# Fitting a minibinder to a Streptomyces recombinase domain

How does a small helical protein cover exposed hydrophobic side chains while also satisfying the charged and polar groups beside them? That is the problem posed by this site on a resolvase/invertase-type recombinase catalytic domain-containing protein from Streptomyces.

Target sequence: MKQISIARVAAADRRVRVGRYTLVDPGGDPADRLAETHTLVRRHGWQAPITTFDSTGMTDPAIRPQIARLYGAICRKEIDGIVAVSRIDISAFHSVYGDTLAAIRSRGGFLALVRSETTL

Starting minibinder, 79 residues: SRSIEEVLEILERLLSELKKAIKRRDVRRGRELVKEIKKYEKELKGIKSDEKELIRYAAKYTEWMIREYEKMKAEVEAS

Predicted structure:
Amino acid sequence: MKQISIARVAAADRRVRVGRYTLVDPGGDPADRLAETHTLVRRHGWQAPITTFDSTGMTDPAIRPQIARLYGAICRKEIDGIVAVSRIDISAFHSVYGDTLAAIRSRGGFLALVRSETTL
Amino acid sequence: SRSIEEVLEILERLLSELKKAIKRRDVRRGRELVKEIKKYEKELKGIKSDEKELIRYAAKYTEWMIREYEKMKAEVEAS
Repeated sequence: MKQISIARVAAADRRVRVGRYTLVDPGGDPADRLAETHTLVRRHGWQAPITTFDSTGMTDPAIRPQIARLYGAICRKEIDGIVAVSRIDISAFHSVYGDTLAAIRSRGGFLALVRSETTL
Repeated sequence: SRSIEEVLEILERLLSELKKAIKRRDVRRGRELVKEIKKYEKELKGIKSDEKELIRYAAKYTEWMIREYEKMKAEVEAS
């Protein structure tokens, strides 16, 4: 009974795990935007085992090494999704953003934004 | 005159076509696209809008894509 109850509590208490992510220009400071992603994580009670950023500037997400790392973490079931501040961390353009969202979803993950998709 | 959304939609389509031209190493088509892209980038930068950060990020991506085309063109012409 105790062991079964502990296992049920552990299963019921399985938390969503996310990678916190932002994009900055080369030499940019990600701290404030990464801190903002933490507010969403705390609000939902999620865990964030990975916190990272790309410093490539506004390029295609497909060539960004840290977002690729997060894709791998989703594939390995280390995280369930990615948290960013706004769609500008992905792209200013709807088709590039949509391709990225599809890439995340095809791996079984989700993308969550602190701000709405219409807010930067 | 066109809205920021209309200019961004046109620019997005042209940039998608430029990405395809880069992938297939089509220097001639890419050159034509870059001419059109620069025209709409200039129009984008001229729009009065509270969405200055959106315009800035869109312009930065556009300029990066043009540089990717120039890299491909140089590689093709050197071979």

Binder helices 1 and 3 face the target's loop residues M58, T59, D60, A92, F93 and L120, along with nearby helical residues. All structures here, and all judgments of whether binding rises, falls or holds, are computed rather than measured. Each design is made from and compared with the baseline, the best design so far.

## 1. E12->N and Y61->M

Binder E12 touches target F93 and hydrogen-bonds to H94 and S95. Binder Y61 lies against target M58, T59, D60 and F93, hydrogen-bonding to D60. Is a design with both swaps worse at binding than the baseline?

Yes, it is predicted to be far worse. No reliable bound structure emerges, and because two contact sites change together, neither swap can take the blame alone.

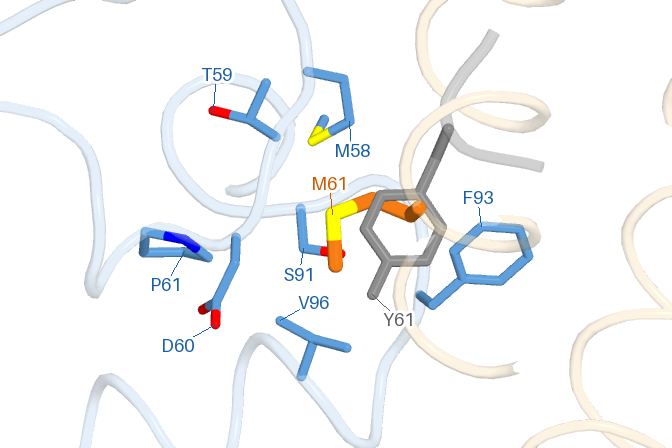
Y61->M is shown near target M58, T59, D60 and F93, with the old side chain gray, the new one orange and target residues blue. The close-ups each come from a single predicted structure, whose polar contacts are dashed; the discussion ignores those that don't recur across predictions.

## 2. Y61->R

Here arginine alone replaces the tyrosine that spans target M58, T59, D60 and F93. Which binds more strongly, this design or the baseline?

The baseline does, by a large predicted margin. Arginine cannot be placed with confidence. It could in principle pair with target D60, but its flexible chain is probably a poor substitute for the tyrosine ring.

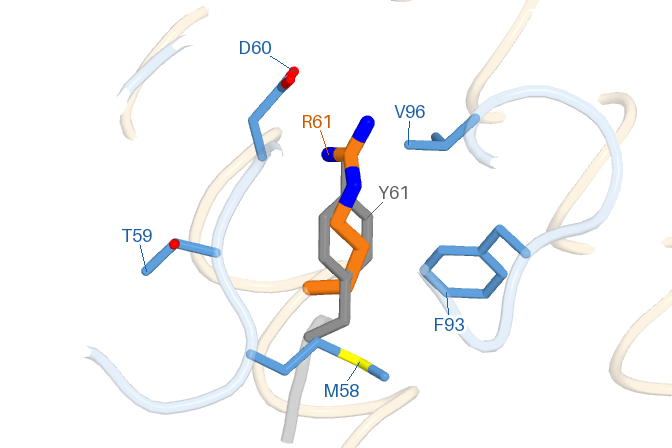
Y61->R is shown with target M58, T59, D60, F93 and V96.

## 3. K19->N

Binder K19, on helix 1, forms a salt bridge with target D60. Does a swap to asparagine compromise binding?

Yes, predicted binding is weaker. The new contacts are uncertain, but a short, neutral amide cannot make a salt bridge, which plausibly accounts for the loss.

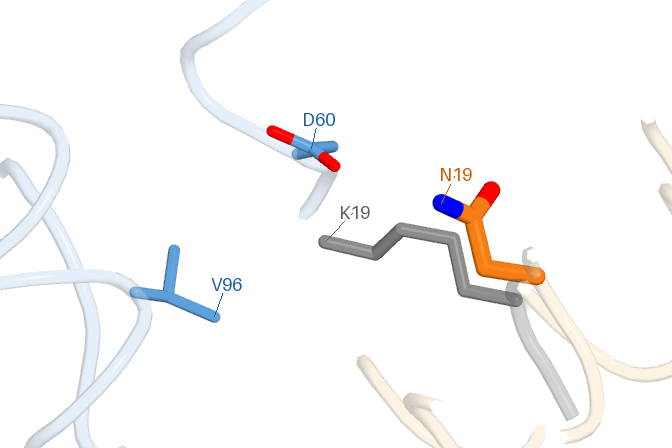
K19->N is shown with target D60 and V96.

## 4. A58->Q and Y61->P

Binder A58 and Y61 both meet target F93 from helix 3, and Y61 also covers the target loop from M58 to D60. How would you rate glutamine and proline in their places?

The pair is predicted to be very harmful, and leaves no dependable pose. Proline may distort the helix and glutamine may crowd target F93, but this design cannot separate those effects.

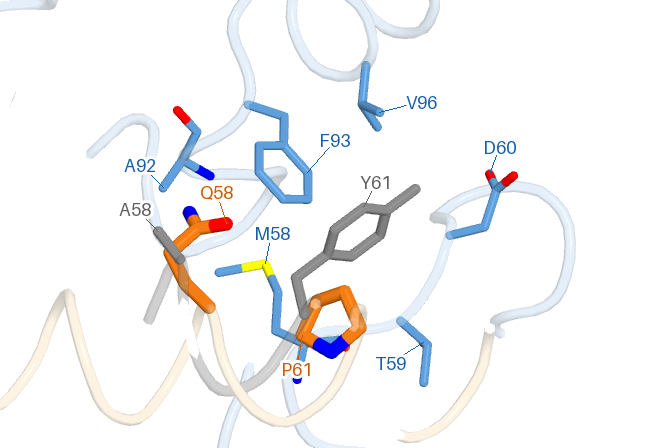
A58->Q and Y61->P are shown near target M58, D60, A92 and F93.

## 5. W64->F

Binder W64, on helix 3, rests on target T59, D60 and I63. Is phenylalanine likely to gain or lose affinity?

It is expected to lose affinity. Its placement is unresolved, but a single ring probably covers less of this patch than tryptophan's fused rings do.

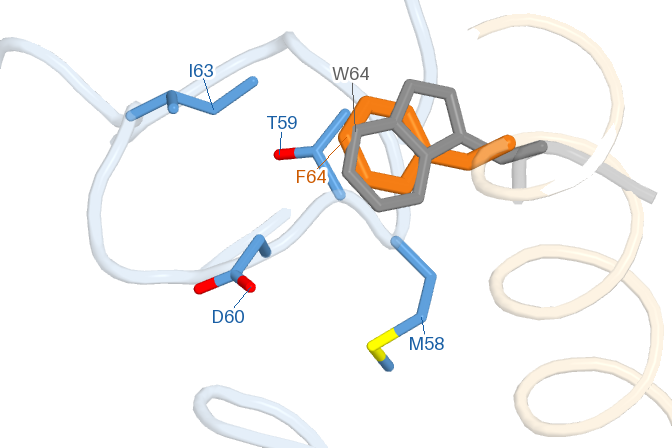
W64->F is shown with target M58, T59, D60 and I63.

## 6. Y61->N

Asparagine puts a small polar group where binder Y61 meets target F93 and the D60 loop. Does this design bind more or less avidly than the baseline?

Less avidly, the prediction says, though the drop is smaller than with arginine. Lost ring packing is a likely cost. With no trustworthy pose, the milder penalty goes unexplained.

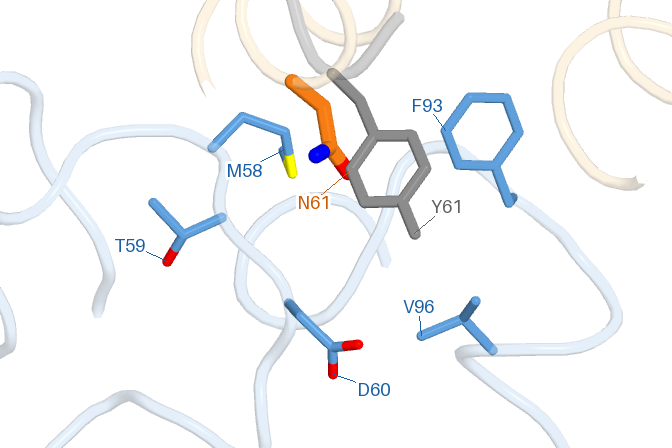
Y61->N is shown among target M58, T59, D60, F93 and V96.

## 7. W64->D

Aspartate replaces the binder tryptophan that covers target T59, D60 and I63. Is this design worse at binding than the baseline?

Yes, it is computed to be far worse, with no settled arrangement. Aspartate gives up more surface than phenylalanine does, and its negative charge may also repel target D60.

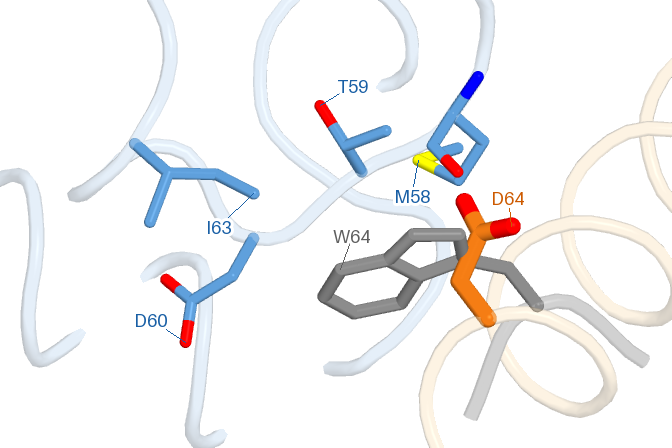
W64->D is shown beside target M58, T59, D60 and I63.

## 8. Y61->W

Tryptophan offers a larger aromatic group where binder Y61 sits between target F93 and the D60 loop. Which ranks higher for binding, this design or the baseline?

The baseline is predicted to bind much more strongly. The new contacts are unknown, but aromatic character alone seems insufficient, and the wider ring system may not fit.

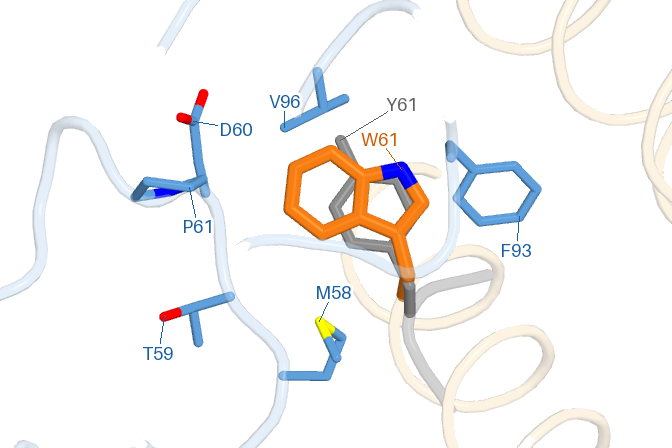
Y61->W is shown near target M58, T59, D60 and F93.

## 9. E12->M

Binder E12, on helix 1, touches target F93 and hydrogen-bonds to the backbone of H94 and S95 and to the S95 side chain. Does methionine compromise binding?

Yes, predicted binding suffers badly. No clear pose results, but methionine lacks the carboxylate that accepts those hydrogen bonds and probably leaves the target's donors unsatisfied.

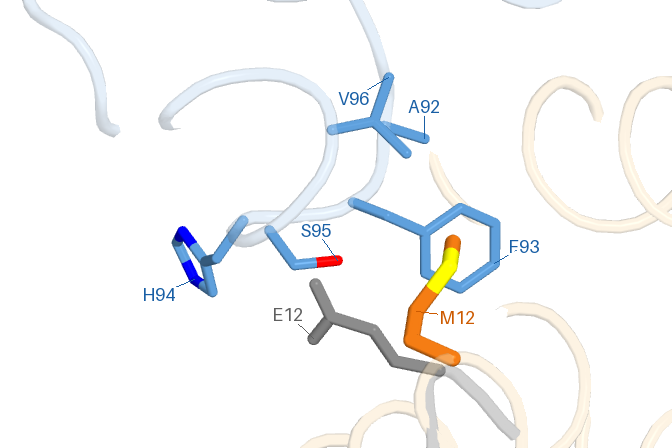
E12->M is laid onto the earlier design's pose, beside target F93, H94 and S95.

## 10. Y61->I

Isoleucine brings a branched hydrocarbon to binder Y61's place against target M58, T59, D60 and F93. How does this swap rate?

It is very harmful to predicted binding, and the complex is poorly defined. Hydrophobicity apparently cannot replace tyrosine's reach and flat shape. The starting design remains the baseline.

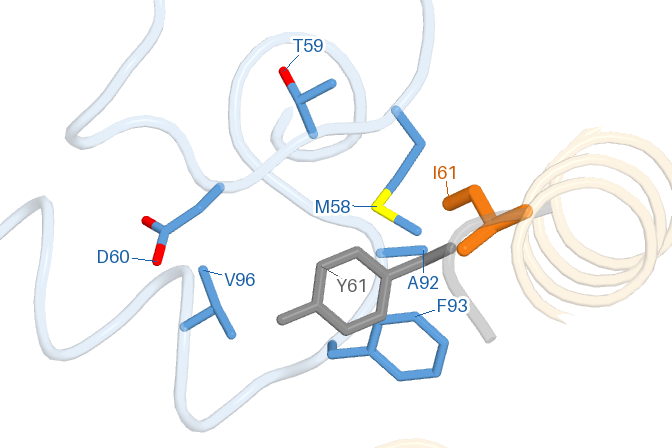
Y61->I is shown near target M58, T59, D60 and F93.

## 11. Y57->A

Binder Y57, on helix 3, leans on target M58 and I88. Is trimming it to alanine likely to gain or lose affinity?

A large gain is predicted. Binder A57 keeps the contact with target I88 and gives up the one with M58. The tyrosine may be too bulky here, so that a methyl group lets the helix sit more comfortably. A residue can touch the target without helping. A57 is carried into the new baseline.

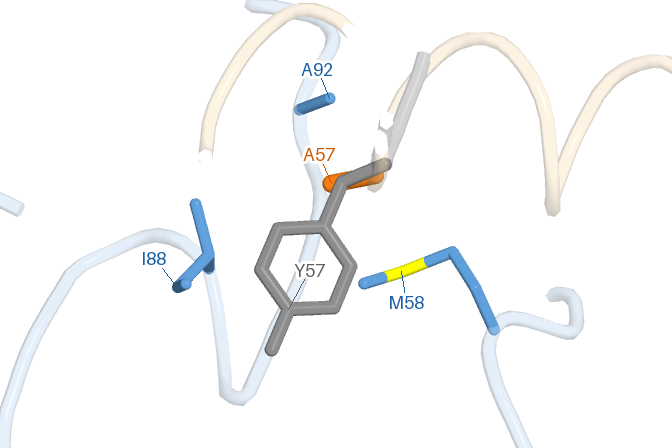
Y57->A is shown with target M58, I88 and A92.

## 12. E12->Q and K19->Y

In this baseline, binder E12 touches target F93 and hydrogen-bonds to S95, while binder K19 pairs with target D60. With glutamine and tyrosine in their places, does the design bind more or less avidly?

Far less avidly, by prediction, and with no reliable pose. Both swaps remove a charge from a polar contact, so either or both could be responsible.

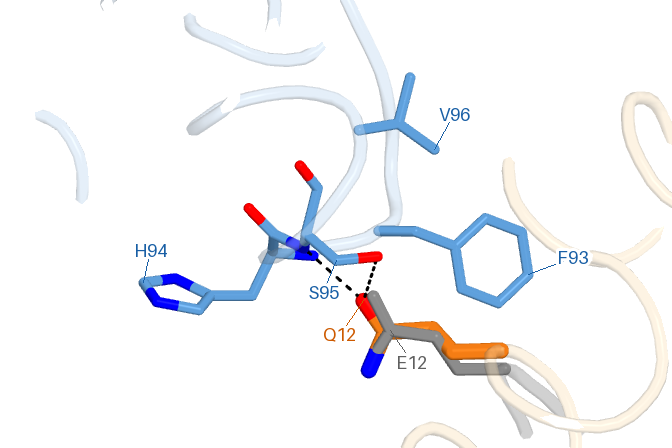
E12->Q is shown with target F93, H94, S95 and V96.

## 13. A58->W

Binder A58 sets its methyl group against target F93. Is a design with tryptophan there worse at binding than the baseline?

Yes, its modelled binding is far worse. The geometry is uncertain, but the helix probably passes too close to target F93 to leave room for a large ring.

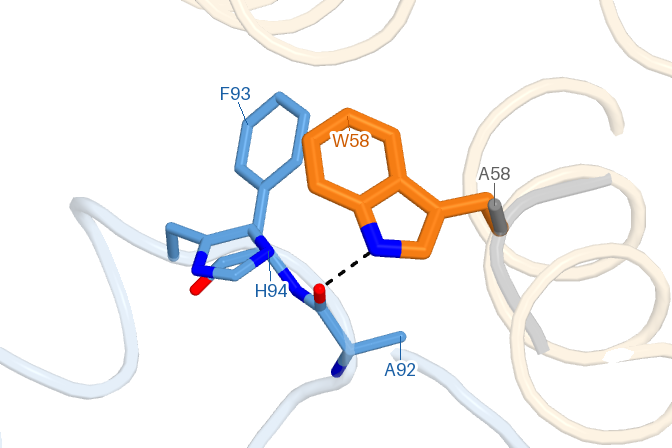
A58->W is shown with target A92, F93 and H94.

## 14. Y61->L and T62->F

Binder Y61 still spans target F93 and the D60 loop, while its neighbor T62 only grazes F93. Which binds more strongly, the baseline or a design with leucine and phenylalanine here?

The prediction heavily favors the baseline, and gives no firm contacts for the variant. Losing tyrosine could suffice, judging by the single swaps at that position, so the effect of T62->F remains unknown.

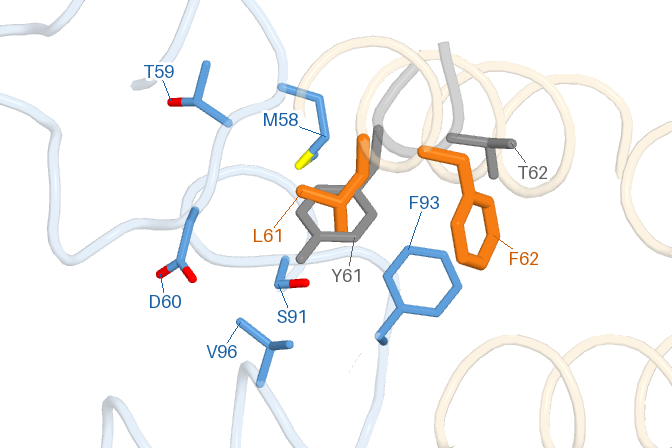
Y61->L and T62->F are shown near target M58, T59, D60 and F93.

## 15. L15->W

Binder L15 joins L8 and L11 on helix 1 in cradling target F93. Does enlarging it to tryptophan compromise binding?

Yes, a severe loss is predicted, with no convincing bound structure. As at binder position 58, extra bulk may fill space that target F93 needs.

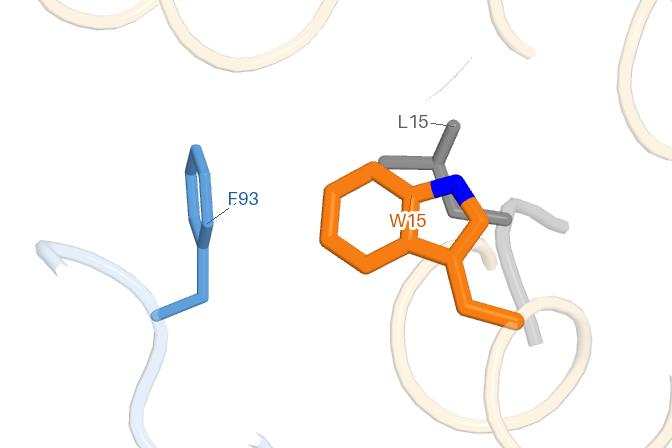
L15->W is shown beside target F93.

## 16. I4->L and E5->K

Binder I4 and E5, near the start of helix 1, make no consistent contact with the target. How would you rate swapping them for leucine and lysine?

The pair is predicted to be beneficial. Both new residues meet target L120, as does binder E51, and binder E53 gains a salt bridge with target R115. The broader interface probably helps, though neither swap can be credited alone. Both join A57 in the baseline.

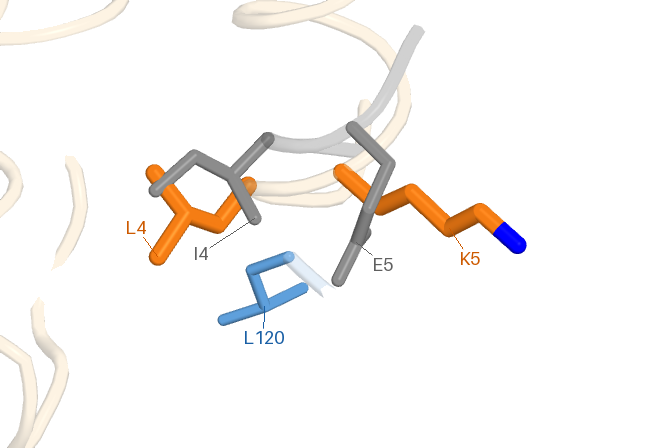
I4->L and E5->K are shown with target L120.

## 17. E12->D

Binder E12 now touches target F93 and hydrogen-bonds to the H94 and S95 backbone and the S95 side chain. Is aspartate, one carbon shorter, likely to gain or lose affinity?

It is expected to gain affinity. D12 keeps those interactions and also nestles against target S95. Binder S16 gains a hydrogen bond to target S95, and binder K60 reaches target M58. Binder Y61 picks up target V96 but loses its hydrogen bond to target D60. The shorter acid may draw helix 1 closer, and the swap is kept.

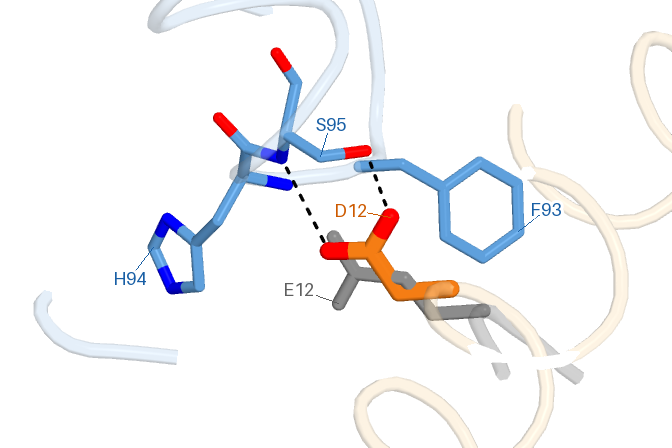
E12->D is shown with target F93, H94 and S95.

## What this target wants from a binder

The best design carries I4->L, E5->K, E12->D and Y57->A. It is predicted to bind far better than the start, and its interface is modelled with confidence.

Final sequence: SRSLKEVLEILDRLLSELKKAIKRRDVRRGRELVKEIKKYEKELKGIKSDEKELIRAAAKYTEWMIREYEKMKAEVEAS

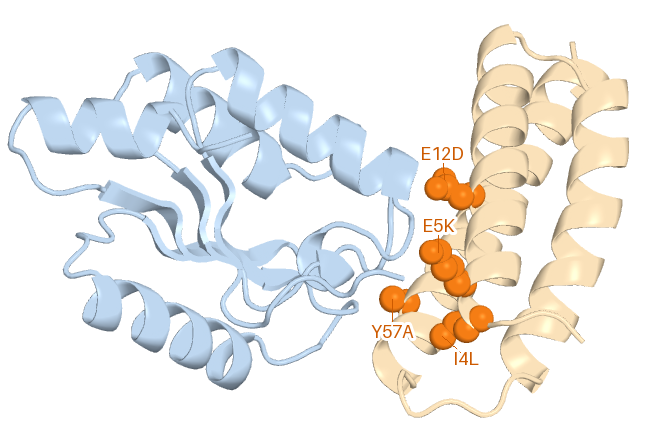
The final complex shows the target in pale blue, the binder in pale orange and side chains that differ from the start as orange spheres.

The predictions favor a snug hydrophobic cradle for target F93, built from binder L8, L11, L15, A58 and Y61. Tyrosine beats every replacement tried at position 61, probably through shape, since the best design does without its hydrogen bond. Binder W64 supplies a broad ring over target T59, D60 and I63, while position 57 does better with alanine beside target I88.

Around this core, the predictions favor a short acid at binder position 12 for target H94 and S95, and lysine at binder position 19 for target D60. Binder L4 and K5 are favored as a pair beside target L120. The changes to avoid, by these predictions, are bulky aromatics at binder positions 15, 57 and 58, removal of the charge at 12 or 19, replacement of Y61 and shrinking of W64.